A nanobody against the DUF7455 domain-containing protein, one round at a time

The target is DUF7455 domain-containing protein, and the binder is a nanobody, with residues numbered sequentially along each chain as shown.

Target: MTTAVADRTLTAADRCDRCGAQAYVRVVLETSGGELLFCGHHARAVEATLRPQTSEWHDETSRLHEKAAVPAE

Starting nanobody: QVQLVESGGGLVQAGGSLRLSCAASGRTISTDIMAWFRQAPGKEREFVAAVDSGGSTYYADSVKGRFTISRDNAKNTVFLQMNSLKPEDTAVYYCAATPIRITTYIEEGFIYWGQGTQVTVSS

Co-folded model of the target and the binder:
Amino acid sequence: MTTAVADRTLTAADRCDRCGAQAYVRVVLETSGGELLFCGHHARAVEATLRPQTSEWHDETSRLHEKAAVPAE
Amino acid sequence: QVQLVESGGGLVQAGGSLRLSCAASGRTISTDIMAWFRQAPGKEREFVAAVDSGGSTYYADSVKGRFTISRDNAKNTVFLQMNSLKPEDTAVYYCAATPIRITTYIEEGFIYWGQGTQVTVSS
Repeated sequence: MTTAVADRTLTAADRCDRCGAQAYVRVVLETSGGELLFCGHHARAVEATLRPQTSEWHDETSRLHEKAAVPAE
Repeated sequence: QVQLVESGGGLVQAGGSLRLSCAASGRTISTDIMAWFRQAPGKEREFVAAVDSGGSTYYADSVKGRFTISRDNAKNTVFLQMNSLKPEDTAVYYCAATPIRITTYIEEGFIYWGQGTQVTVSS
């Protein structure tokens, strides 16, 4: 048995399934293996319900701190 | 890219009937919980009806006996039959879908949403 986990860093091309903003959380549903992507806001909103039914919860929201530190042009 | 598109809204007299449709693309809805929510001006979005993947249906108290939710998995479509309409049913009606198992039908449990369709019930 091999679990093929794509442990990739999320980029600006990865969009929240709920709102279309940049995703910082990737989850995999335990039963179906389906992937969902969320921005920080929607990940927090759904976490209590969703997290117990996921096999992976990959949270990159610490990168919001790093991104916010970049000066605006 | 998942898209839900509502149709069938419009103006209807009190006591009348309307049937809303929600066509899904970008995912097969057969294993999702499908729901309708509504939002009247100045009010919070509220749950109306849901149908789970097994076909069990759930309704808000305010619509029980008047509204019927159904799904046609072959057409990737969900419907809301609205009978005995009242002016207080006036709202924008939203189709929503979730692949998440939930026991409470609140807005936060639903991942995919349509743009809404206006229903106006005149007295």

Every structure and every outcome described here was computed by a structure prediction model; none was measured in the laboratory.

Round 1. The starting nanobody served as the first baseline, the design against which each new variant was compared. Four replacements were made together in CDR3, the nanobody's third variable loop: P99A, E108M, F110Q and Y112A. In the baseline, P99 packed against target strand residues L29 and L36, and Y112 against D17 in a target loop. E108 made only slight contact with A45 and V46 on a target helix, and F110 with loop residue R18. The combined variant ranked worse, so the baseline stayed. The model no longer placed the nanobody confidently, which leaves no new contacts to read. Two of the changes, P99A and Y112A, trimmed side chains that had been packing on the target, and that lost surface may have contributed. The round cannot say which replacement mattered most.

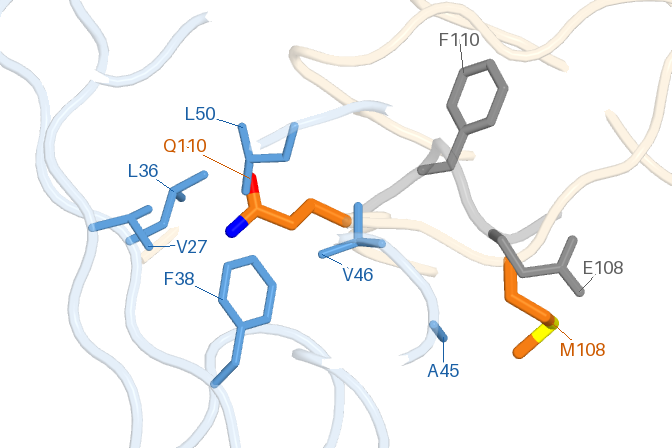
Close-up of E108M and F110Q, with the variant laid onto the earlier design's pose: old side chains gray, new ones orange, and target residues, including L36, F38, A45 and V46, blue. Only one of the repeated predictions is pictured each time, with dashes for its possible hydrogen bonds; the text counts only contacts that most of the models share.

Round 2. R101Y changed a single CDR3 residue. In the baseline, the R101 side chain hydrogen-bonded to target T31 and packed on Q53, while its backbone made a separate hydrogen bond to Q53. Predicted binding was reduced, and the baseline was kept. No dependable arrangement emerged for Y101. Tyrosine is uncharged and carries a bulky aromatic ring, which may have suited the space beside T31 and Q53 poorly.

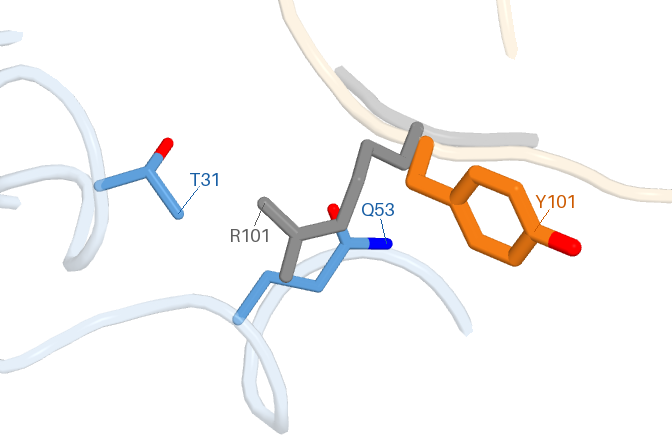
Close-up of R101Y, with target residues T31 and Q53.

Round 3. Four CDR3 replacements were combined: I102T, E108W, F110D and Y112H. I102 made a slight contact with T49 on the target helix, E108 touched A45 and V46 lightly, F110 brushed R18, and Y112 packed on D17. The variant underperformed the baseline in silico, and none of the four was carried forward. Again the model lost confidence in the placement. The set changed size, polarity and charge all at once, so the cause cannot be pinned to one residue. F110D did put a negative charge near the positive R18, yet any attraction this offered was not enough to rescue the combination.

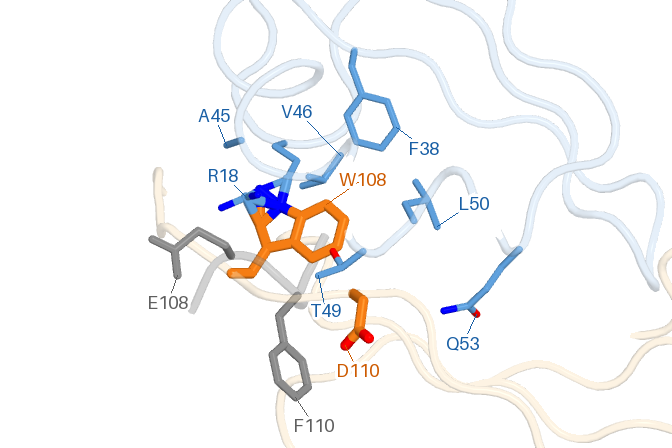
Close-up of E108W and F110D, with target residues including R18, A45, V46 and T49.

Round 4. R101I returned to position 101, where the baseline arginine bonded to T31 through its side chain, bonded to Q53 through its backbone, and packed on Q53. Predicted binding was essentially unchanged, and the baseline stayed as it was. I101 kept the backbone hydrogen bond to Q53 but lost the side-chain bond to T31. The likely inference is that the T31 bond added little to the predicted binding, and that the backbone contact, which does not depend on arginine's charge, was the more useful part.

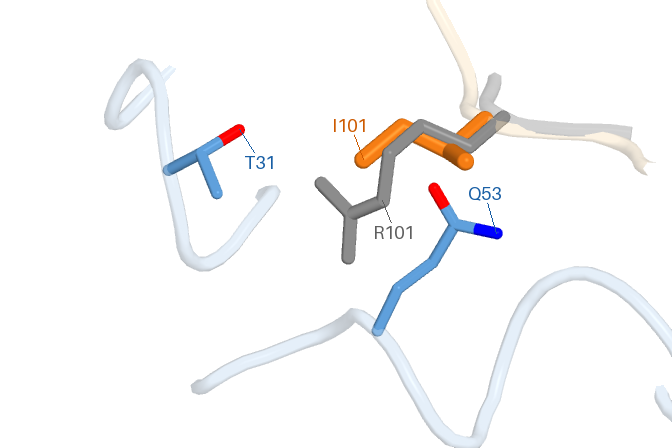
Close-up of R101I, with target residues T31 and Q53.

Round 5. The next variant combined P99N, R101P, I106D and I111F. P99 packed on L29 and L36; R101 made its bonds to T31 and Q53; I106 had no steady contact with the target; and I111 packed on D17 and on strand residue F38. The variant ranked worse than the baseline, which was retained. No confident placement remained. One plausible contributor is R101P, because proline has no backbone N-H to offer to a hydrogen bond, but P99N also put a polar side chain against two leucines, and the four effects cannot be separated here.

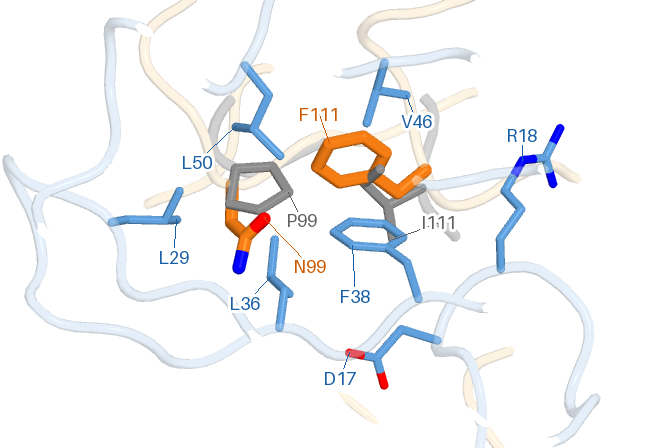
Close-up of I111F and P99N, with target residues including D17, L29, L36 and F38.

Round 6. I111F was then made alone, on the same baseline, in which I111 packed on D17 and F38. On its own, this replacement was predicted to impair binding, and I111 was kept. The model did not settle F111 into a trustworthy position. Since phenylalanine is also hydrophobic, the probable difficulty was its size and shape rather than its polarity. The result also shows that I111F could have accounted for at least part of the previous round's loss.

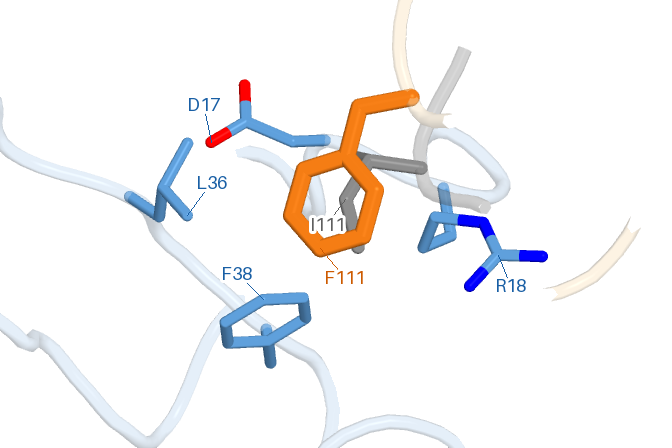
Close-up of I111F, with target residues D17, R18, L36 and F38.

Round 7. This round combined M34I in CDR1 with R101I, Y105F and I106P in CDR3. Of the four original residues, only R101 had steady contacts with the target, those to T31 and Q53; M34, Y105 and I106 had none. The predicted effect was positive, and all four replacements entered the new baseline. I101 again kept its backbone bond to Q53, and the other three positions still made no steady contact. R101I alone had been about neutral, so the gain probably came from the other changes or from the combination. The contacts do not explain it; an effect on the nanobody's own loop shape is possible but was not tested.

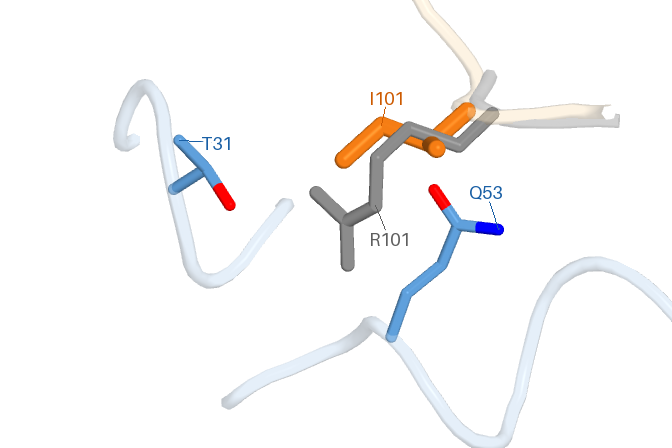
Close-up of R101I, with target residues T31 and Q53.

Round 8. P99V was tested alone, at the position where proline packed on L29 and L36. It ranked far worse, and the baseline held. V99 had no reliable placement. Valine is hydrophobic too, so greasiness alone does not appear to be enough at this position; proline's rigid ring, which restricts the loop's backbone, may matter as well.

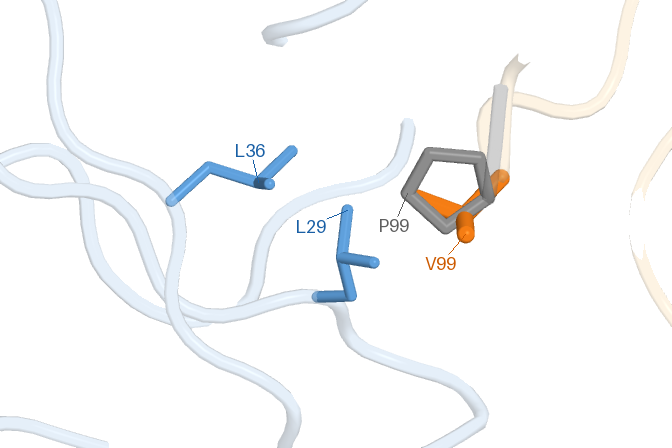
Close-up of P99V, with target residues L29 and L36.

Round 9. Y112P replaced a tyrosine that, in this baseline, made light contact with D17 and L36. The predicted effect was strongly negative, and Y112 remained. No confident arrangement was found with P112. The change removed a large aromatic side chain and also introduced a backbone constraint; either could have contributed, and light contacts alone would not have foretold so large a drop.

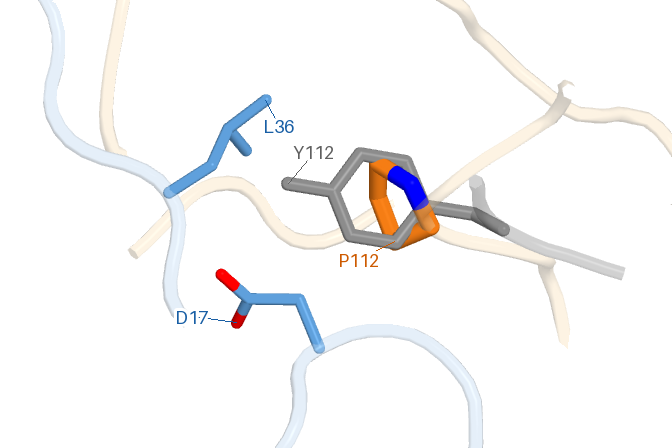
Close-up of Y112P, with target residues D17 and L36.

Round 10. F110L exchanged one hydrophobic side chain for a smaller one without an aromatic ring. F110 had only brushed R18. The variant outperformed the baseline in silico, and L110 was carried forward. It touched R18 just as lightly as before, so the contacts do not account for the improvement. Leucine's smaller bulk may have suited the loop better, though that is only an inference.

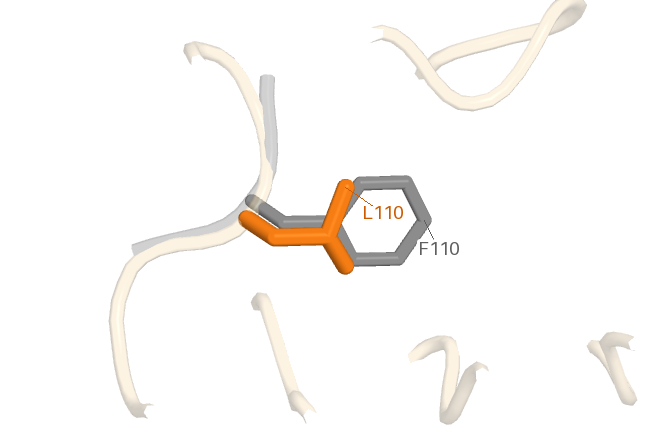
Close-up of F110L, where no target residue is close enough to be drawn.

Round 11. P99H placed a polar, aromatic side chain where P99 packed on L29 and L36. Predicted binding was greatly reduced, and proline was kept. H99 could not be placed with confidence. Histidine offers neither proline's rigidity nor a purely hydrophobic surface to set against two leucines, which probably explains the poor fit.

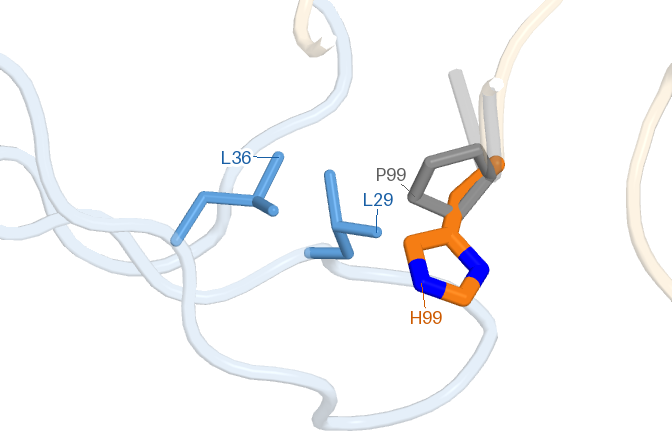
Close-up of P99H, with the variant laid onto the earlier design's pose and target residues L29 and L36.

Round 12. Four CDR3 replacements came together: I100L, I101T, G109V and Y112P. I100 packed on L36 and on helix residue L50, I101 held its backbone bond to Q53, G109 lightly touched V46, and Y112 packed on D17. The variant ranked far worse, leaving the baseline in place. No reliable contacts survived. Y112P had already caused a large predicted loss alone on an earlier baseline, so it may explain much of this one; the other three changes cannot be judged from this round.

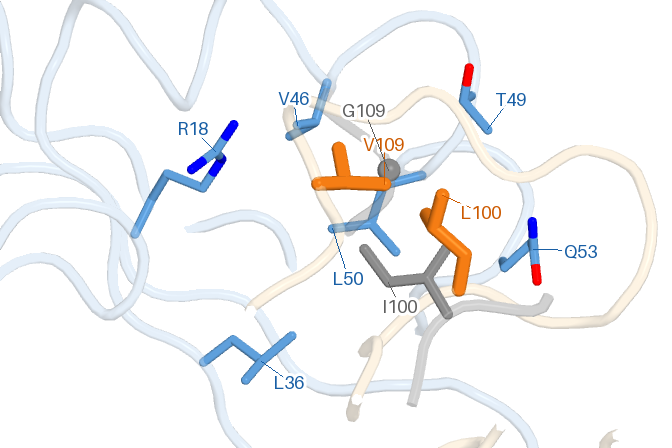
Close-up of I100L and G109V, with target residues including L36, V46, T49 and L50.

Round 13. The combination was I101T, E108L, L110E and Y112M. I101 bonded to Q53 through its backbone, E108 packed on A45, L110 brushed R18, and Y112 packed on D17. This variant also fell far below the baseline, which did not change. The model gave no confident placement. L110E brought a negative charge near R18, but opposite charge did not save the set. Losing tyrosine's aromatic ring at 112 may have hurt, though no single replacement can be blamed.

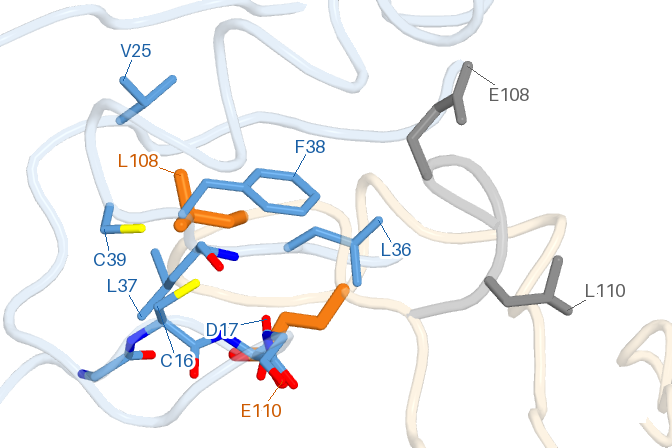
Close-up of E108L and L110E, with the variant laid onto the earlier design's pose and target residues including D17, R18, L36 and F38.

Round 14. I100A shortened the side chain that packed on L36 and L50. This single replacement was predicted to impair binding severely, and I100 was retained. A100 had no trustworthy position. Alanine is still nonpolar but much smaller, so the likely cost was lost hydrophobic surface against the two leucines.

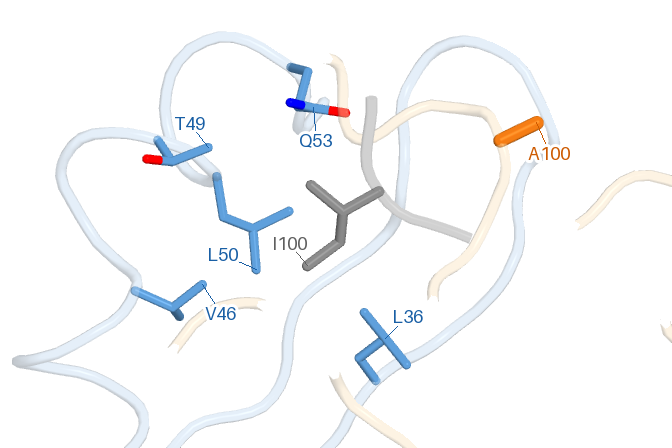
Close-up of I100A, with the variant laid onto the earlier design's pose and target residues including L36, V46 and L50.

Round 15. I100K, I101T, G109T and I111K were made together. I100 packed on L36 and L50, I101 bonded to Q53 through its backbone, G109 lightly touched V46, and I111 packed on D17 and F38. Predicted binding dropped sharply, and the baseline was unchanged. Confident placement was lost once more. Two charged lysines had replaced isoleucines facing largely hydrophobic residues, a plausible cause, although the four replacements were not separated.

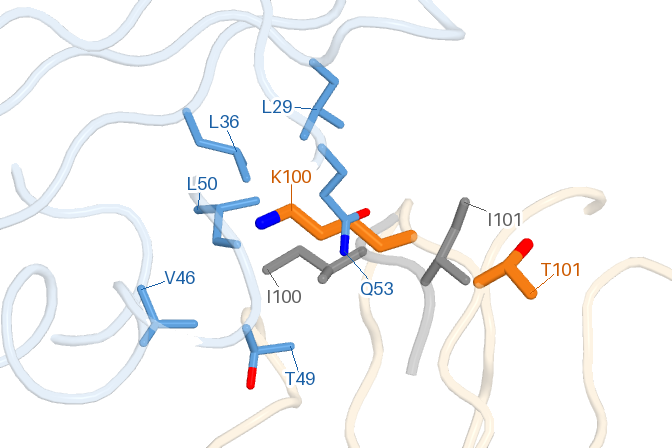
Close-up of I100K and I101T, with the variant laid onto the earlier design's pose and target residues including L36, T49, L50 and Q53.

Round 16. G109L gave a side chain to a glycine that had only touched V46 lightly. The variant ranked better than the baseline and replaced it. L109 packed on V46 and T49, while I100 no longer packed on L36. The added hydrophobic contact on the target helix probably outweighed that loss.

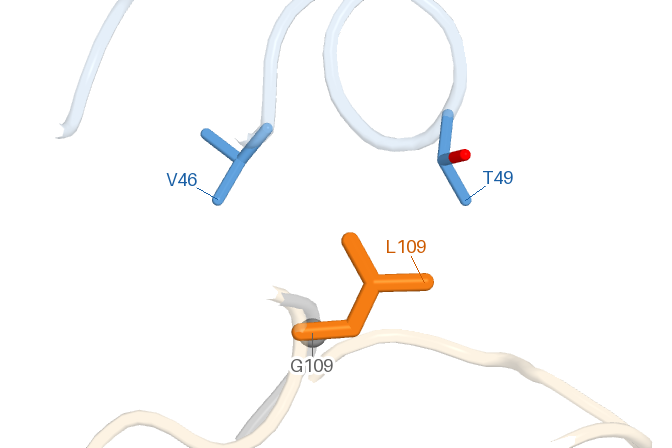
Close-up of G109L, with target residues V46 and T49.

The best design overall was therefore the round 16 variant, which carries M34I, R101I, Y105F, I106P, G109L and F110L. It ranked far better than the starting nanobody, and its predicted interface is confident.

Final nanobody: QVQLVESGGGLVQAGGSLRLSCAASGRTISTDIIAWFRQAPGKEREFVAAVDSGGSTYYADSVKGRFTISRDNAKNTVFLQMNSLKPEDTAVYYCAATPIIITTFPEELLIYWGQGTQVTVSS

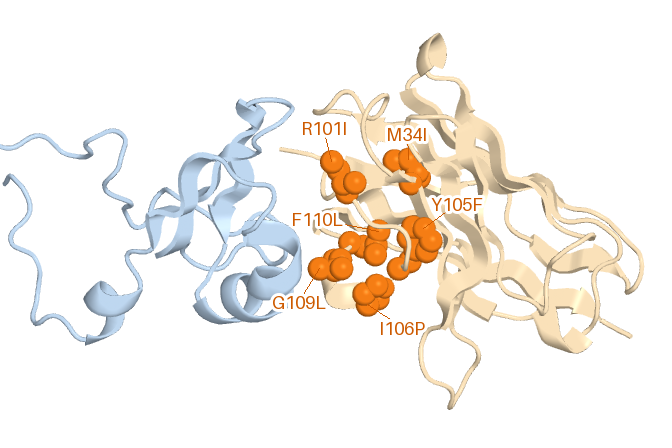
The whole final complex, with the target pale blue, the binder pale orange, and the side chains that differ from the start shown as orange spheres.

What this target wants from a binder, according to these predictions, is a mostly hydrophobic CDR3 with closely fitted shapes. At 99 they favor proline against L29 and L36: valine and histidine each failed alone, and alanine and asparagine appeared only in losing combinations. At 100 they favor isoleucine, which still packs on L50 in the final model; alanine was too small, while leucine and lysine were tested only alongside other changes. At 101, isoleucine serves well, keeping the backbone bond to Q53 and packing on it. Tyrosine is best avoided there, and proline and threonine remain doubtful because they were never tested alone.

At 109, the predictions favor leucine's reach onto V46 and T49. At 110, leucine outranked phenylalanine, while polar or charged choices appeared only in losing sets. At 111, isoleucine suits D17 and F38 better than phenylalanine; lysine is unproven but unpromising. At 112, tyrosine packs on D17 and should be kept, with proline the clearest choice to avoid.

Around R18, some caution is due. W113 packs on it, but the nanobody's R45 brings a like charge close by. E107 formed a salt bridge with R18 in the starting model, yet that bridge is not among the final model's clear contacts, and E107 was never replaced, so its value is untested. The gain from M34I, Y105F and I106P, which came as a group with R101I, is a reminder that residues away from the target can matter too, even when the contacts do not show why.